User: The target is a bacterial cytochrome c domain-containing protein.

Target sequence: MLTKTAWAIVLGLGVMAYAPISFAAEGSGKANYDKLCASCHAADGKGNPAMTKAFGEKALNIVSKETAAKKDDEMLKVIVDGRGKMPASGKSLSKQEQTQVLQYMRSLAK

Starting binder: SAAEEFEREMRELLADFFGPDELPDDIRAKLEIFVQIYAAIENDPDIEDPEERREALEVVREVLKELMRKQLRKELANQ

Here is the predicted structure of the unmutated complex.
Amino acid sequence: MLTKTAWAIVLGLGVMAYAPISFAAEGSGKANYDKLCASCHAADGKGNPAMTKAFGEKALNIVSKETAAKKDDEMLKVIVDGRGKMPASGKSLSKQEQTQVLQYMRSLAK
Amino acid sequence: SAAEEFEREMRELLADFFGPDELPDDIRAKLEIFVQIYAAIENDPDIEDPEERREALEVVREVLKELMRKQLRKELANQ
């Protein structure tokens, strides 16, 4: 009952089964973002100013409208395989960890 | 390659701070990422100006060095 309700609550009602599982997964996403992504993209996702001289401000900003418009599958491919000068930073992560990093990254785009 | 030389140089610097043995996991992960970035800039055919390439590589080096110092200070504070 609670396990089905936990997933249905993401789509509907029910508060108790939702919170503990989802928040633990989101916490892991932040830890991996800080370890693998924040050096270039910064904690707020807008780009590390020290790196913008090398890459340009636009390329490092992952909270832009352009990045927000990209589909999750496209973004996961970039995280896992890399693109241009961005390395394959997420290749060492499990699929679940890759998804958690993306979810955290999206949360920075308020 | 220049990226291999960059990695060797950075590992030598890290050995001065952490010893010749195992690097902390966070700094090892950052080193691996920065080596890939260094290689990508070094081999980027779209950078036509050699001075622009050199400046970008220097930025990558300096940012990594600062991250190394930050990590070392953090670990010393935990002693």

Advisor: All structures and binding outcomes here are predictions, with no affinity measurements behind them.

User: What does A56K do in the binder's third helix?

Advisor: It is predicted to boost binding and is kept. Ala56 only rests against the target's Ala54, whereas Lys56 hydrogen-bonds to that residue's backbone and reaches the target's Phe55. A long side chain with a polar tip plausibly suits both jobs. The binder's Phe34 also gains contact with the target's Cys40.

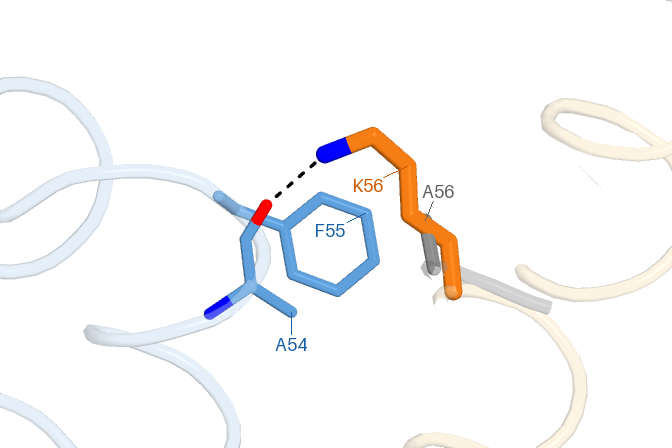
A56K beside Ala54 and Phe55, with the old side chain gray, the new one orange and target residues blue. Throughout, dashed lines are the polar contacts of just the one model drawn; the description keeps to bonds found in a majority of the models.

User: What about D25E+K56V?

Advisor: Predicted affinity decreases sharply, so Lys56 and Asp25 stay. No reliable bound arrangement emerges. Valine cannot make a side-chain hydrogen bond, and glutamate lengthens the acid that pairs with the target's Lys35. Either could be responsible.

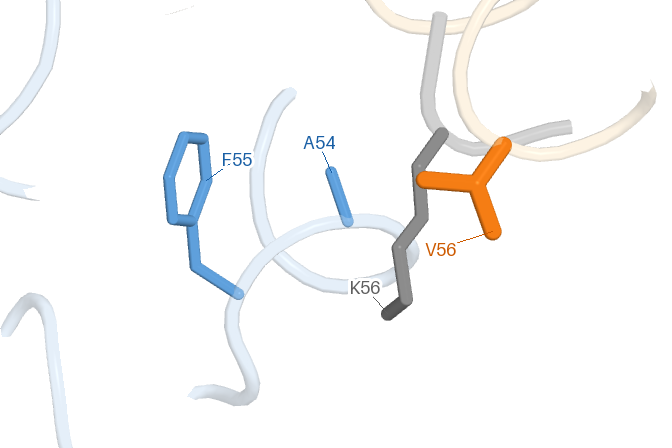
K56V with the target's Ala54 and Phe55.

User: How does A29E fare, in the second helix?

Advisor: It is expected to reduce affinity and is dropped. Ala29 lies against the target's Lys35, so an acid might seem attractive, but the model cannot place this candidate confidently. The spot may be too tight for glutamate.

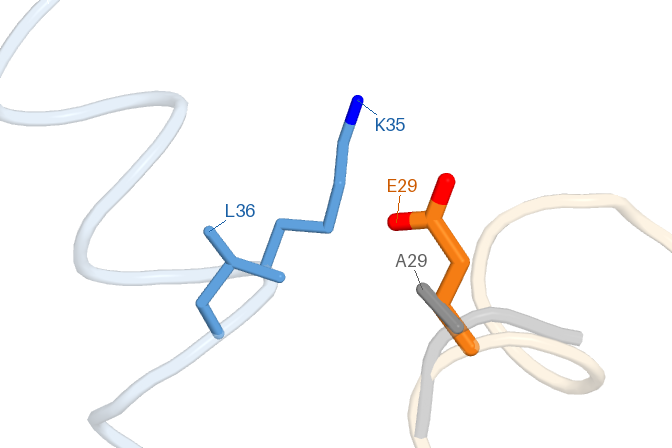
A29E near the target's Lys35 and Leu36.

User: And K30W?

Advisor: This candidate is less likely to bind, by the model, so Lys30 stays. Lysine hydrogen-bonds to the backbone of the target's Asp34 and Lys35, while tryptophan holds only Lys35. The binder's Asp25 also loses its salt bridge, suggesting that the bulky ring disturbs this polar patch.

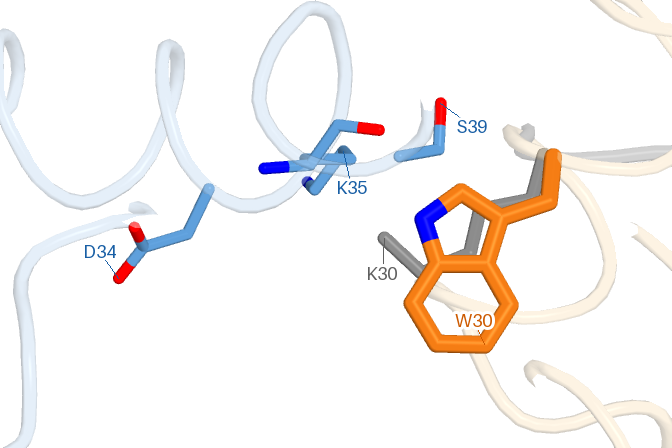
K30W with the target's Asp34, Lys35 and Ser39, the old binder overlaid on the new pose.

User: What happens with I33Y?

Advisor: It is predicted to impair binding and is set aside. Ile33 touches the target's Leu36, and tyrosine extends to Pro87 and Ser89 as well. However, the binder's Asp25 loses the target's Lys35, and its Phe34 loses Cys40. The extra reach seems to cost neighboring contacts.

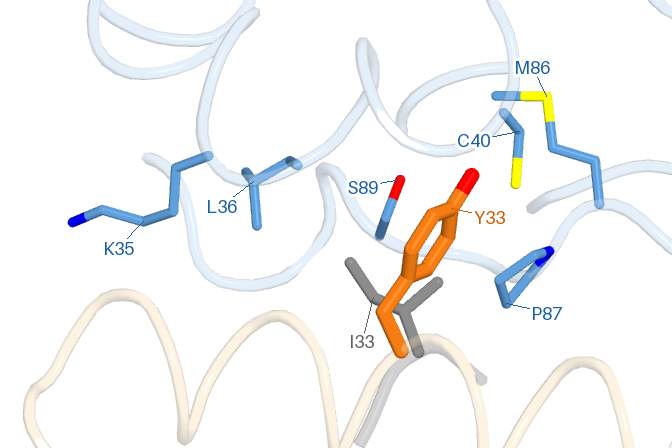
I33Y among target residues including Leu36, Pro87 and Ser89.

User: Does L67M change anything?

Advisor: Predicted affinity is essentially unchanged, and leucine stays. Methionine sits against the target's Ser39, which Leu67 only grazes, but that brings no evident benefit.

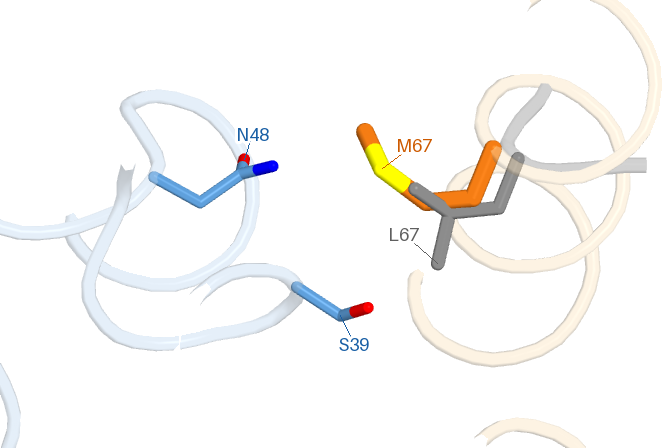
L67M with the target's Ser39 and Asn48.

User: What comes of K30M+K56I?

Advisor: The pair is expected to reduce affinity greatly and is discarded. Both lysines hydrogen-bond to the target's backbone, which neither hydrophobic side chain can do. That may explain why no dependable pose is found, though their separate effects are unknown.

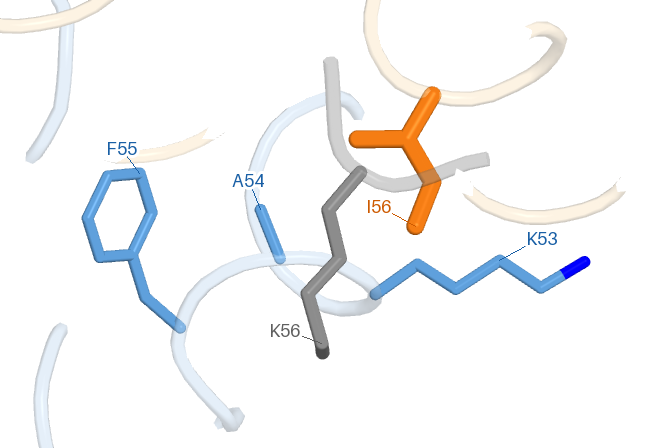
K56I near the target's Lys53, Ala54 and Phe55.

User: How about I41V+V59I?

Advisor: Predicted affinity increases, making this the best design so far. Val41, in the second helix, retains isoleucine's contacts with the target's Phe55 and Lys85. Ile59, in the third, keeps the target's Ala50, Met51 and Ala54 and adds Lys53. The binder's Phe34 gains Met51 and its Ile37 gains Phe55, while Lys56 leaves Phe55. The hydrophobic surfaces may fit better, but neither substitution can be credited alone.

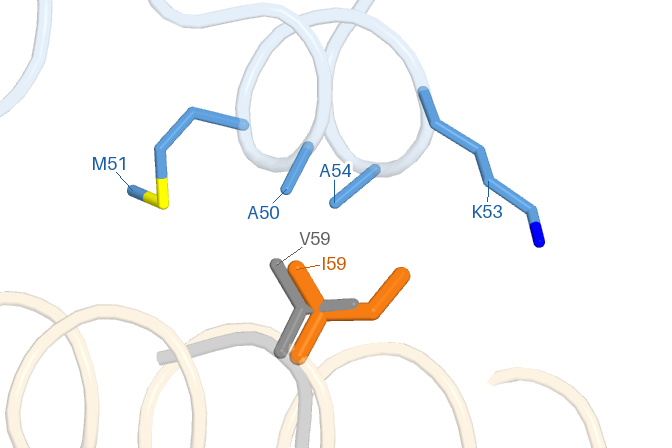
V59I with the target's Ala50, Met51, Lys53 and Ala54.

User: And L72I?

Advisor: Predicted binding stays about level, so it is not carried forward. Neither side chain makes lasting contact with the target from this part of the third helix.

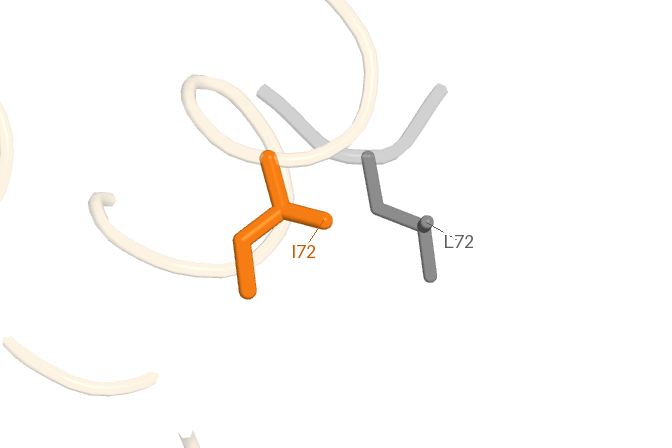
L72I, with no target residue near enough to draw.

User: What does L67V do?

Advisor: It is expected to enhance affinity and joins the best design so far. Valine touches the target's Ser39, as leucine does, and the binder's Phe34 loses the target's Met51. These contacts do not explain the gain.

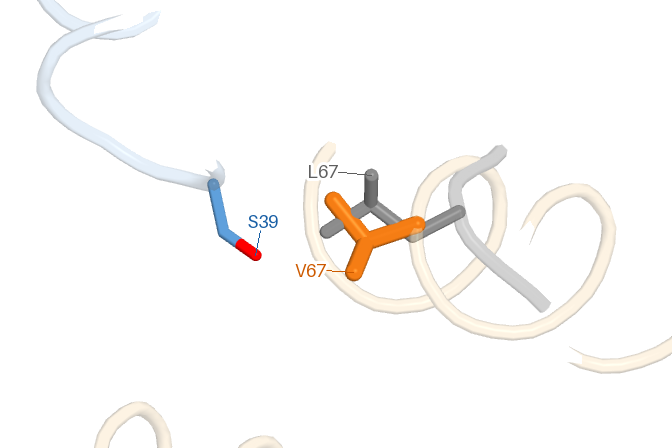
L67V beside the target's Ser39.

User: What is the effect of I37M?

Advisor: The model makes this candidate less likely to bind, so Ile37 remains. Methionine keeps the target's Pro87 and adds Met51, but the binder's Asp44 no longer lies snugly against the target's Lys85. A branched, less flexible side chain may seat this helix better.

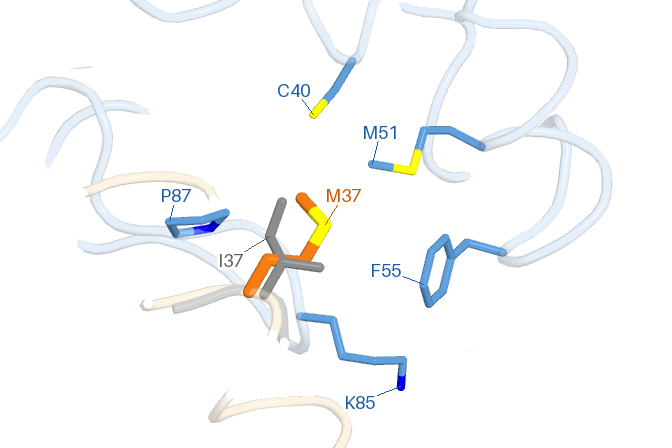
I37M among target residues including Met51, Phe55 and Pro87.

User: How does D26T turn out?

Advisor: It is predicted to diminish binding substantially and is dropped. Asp26 lies against the target's Lys35, which threonine hardly reaches. The binder's Phe34 also loses the target's Cys40. Removing a negative charge beside lysine is a plausible cause.

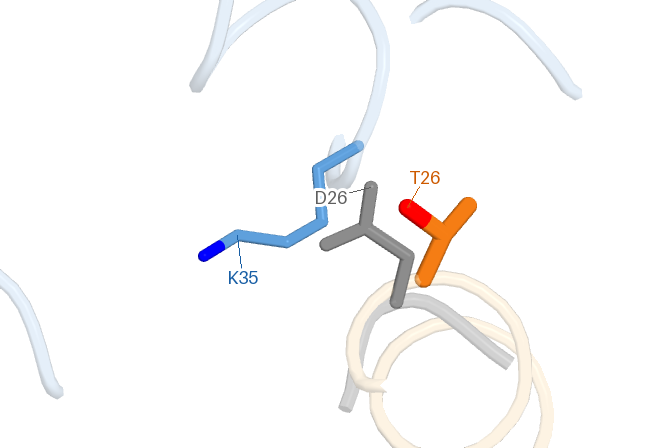
D26T beside the target's Lys35.

User: And D26H, at the same position?

Advisor: Predicted affinity again decreases steeply, and Asp26 stays. Histidine does contact the target's Lys35, so touching it is apparently insufficient. Like threonine, it lacks the negative charge, and the binder's Phe34 again loses the target's Cys40.

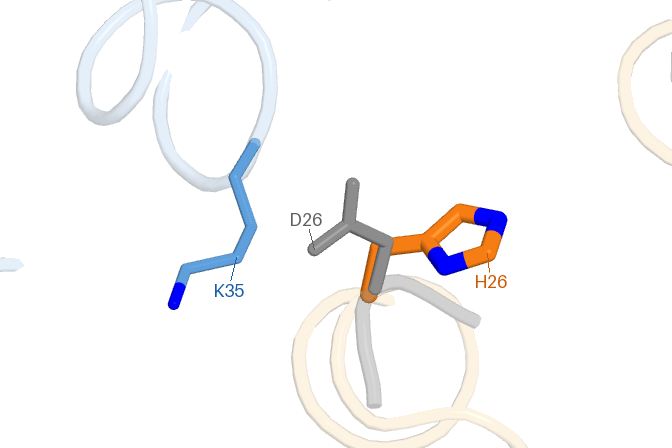
D26H next to the target's Lys35.

User: What about D25E+A29Q?

Advisor: Together they are predicted to impair binding, and neither is kept. Gln29 adds the target's Leu36 to alanine's contact with Lys35, but Glu25 fails to hold aspartate's salt bridge to that lysine. The longer acid may be misaligned, or glutamine may crowd it.

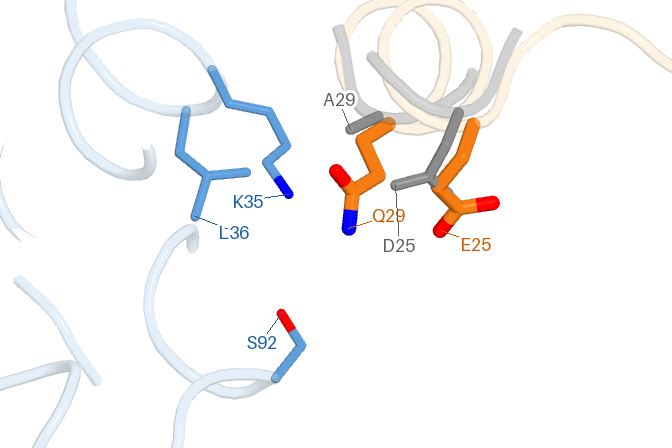
D25E+A29Q with the target's Lys35, Leu36 and Ser92.

User: What follows from A29V+I59M?

Advisor: This candidate is far less likely to bind, by the model, and is discarded. Val29 still touches the target's Lys35, while Met59 keeps Ala54 but trades Ala50 for Lys53. The binder's Phe34 loses the target's Cys40. The interface appears to shift, and either substitution could drive that.

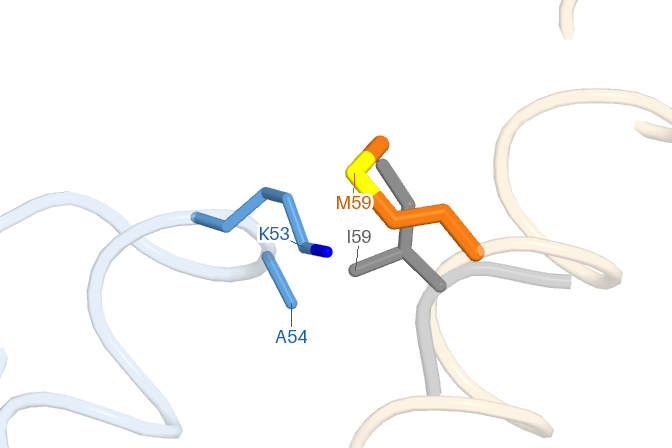
I59M with the target's Lys53 and Ala54, the old binder overlaid on the new pose.

User: How does D26E+E42A do?

Advisor: It is predicted to improve binding and becomes the best design so far. Glu26 preserves both the negative charge and the contact with the target's Lys35. Position 42 has no stable target contact before or after, though alanine might favor the binder's helix, so credit is uncertain. The binder's Lys30 gains a hydrogen bond to the target's Ser39, but that also appears with D26T and D26H and cannot alone explain the result.

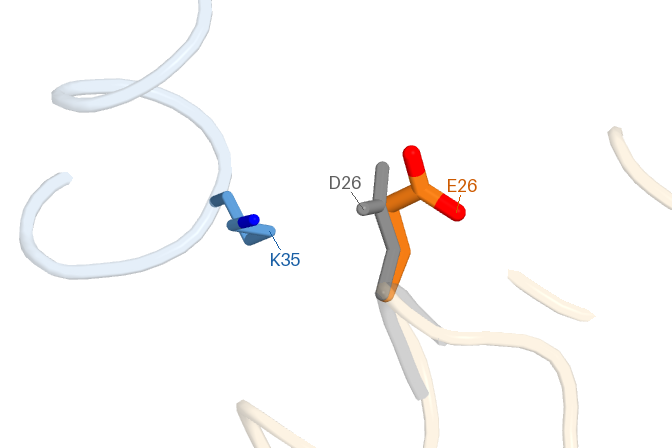
D26E alongside the target's Lys35.

User: And V41I+K56A?

Advisor: Restoring these starting residues is expected to reduce affinity considerably, so Val41 and Lys56 stay. Ile41 touches the target's Phe55 and Lys85 just as valine does, but Ala56 gives up the hydrogen bond to the target's Ala54. That loss fits the earlier A56K result, although isoleucine may contribute.

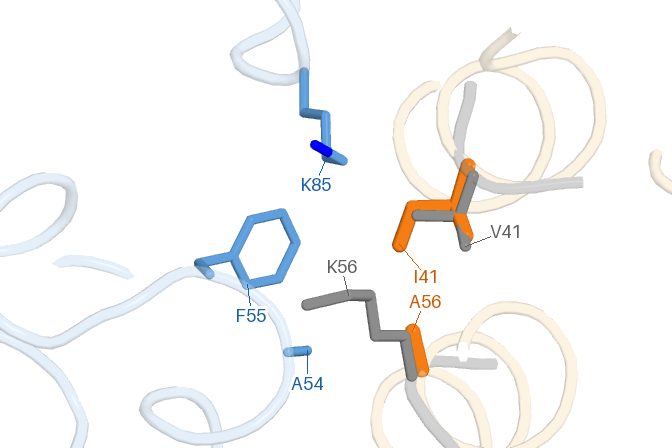
V41I+K56A with the target's Ala54, Phe55 and Lys85.

User: What does D44Y+V60Y do?

Advisor: Predicted affinity decreases drastically, and the pair is rejected. The model finds no trustworthy pose. Tyrosine cannot replace the salt bridge from Asp44, in a binder loop, to the target's Lys85, and it may be too large where Val60 meets the target's Phe55. Their effects cannot be separated.

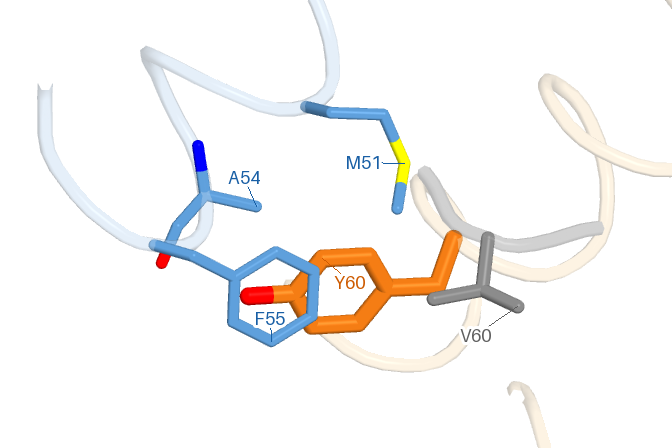
V60Y with the target's Met51, Ala54 and Phe55, the variant overlaid on the earlier design's pose.

User: Which design is best overall?

Advisor: The one carrying D26E+I41V+E42A+A56K+V59I+L67V. It is predicted to bind far better than the start, with a confidently modelled interface.

Final binder: SAAEEFEREMRELLADFFGPDELPDEIRAKLEIFVQIYAAVANDPDIEDPEERREKLEIVREVLKEVMRKQLRKELANQ

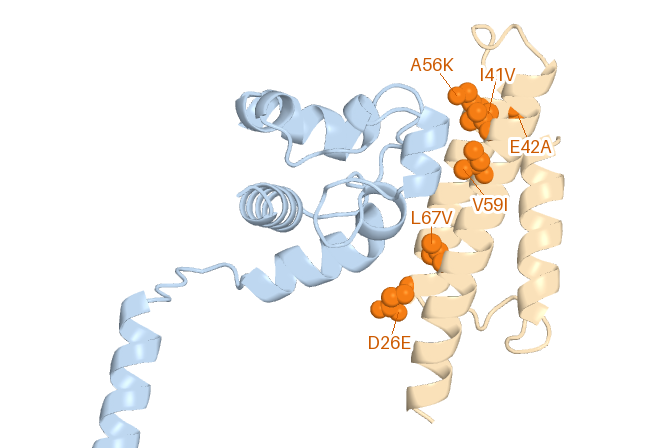
The final complex, with the target pale blue, the binder pale orange and side chains that differ from the start as orange spheres.

User: What does this target want from a binder?

Advisor: The predictions favor a hydrophobic center with charged edges. The binder's Asp25 and Asp44 form salt bridges to the target's Lys35 and Lys85, with another acid at binder position 26 and a small alanine at 29 beside Lys35. Lysines at binder positions 30 and 56 supply hydrogen bonds to the target's backbone.

In the center, the binder's Ile33, Phe34 and Ile37 cover the target's Leu36, Cys40, Met51, Phe55 and Pro87. Compact, branched side chains suit binder positions 41, 59, 60, 63 and 67, facing the target's Ser39 and its Ala50 to Phe55 stretch.

The predictions argue against removing those acids or lysines, enlarging Ala29, or putting tyrosine at 33 or methionine at 37, though some of this evidence comes only from paired substitutions. Added contacts are a poor guide when they displace existing ones.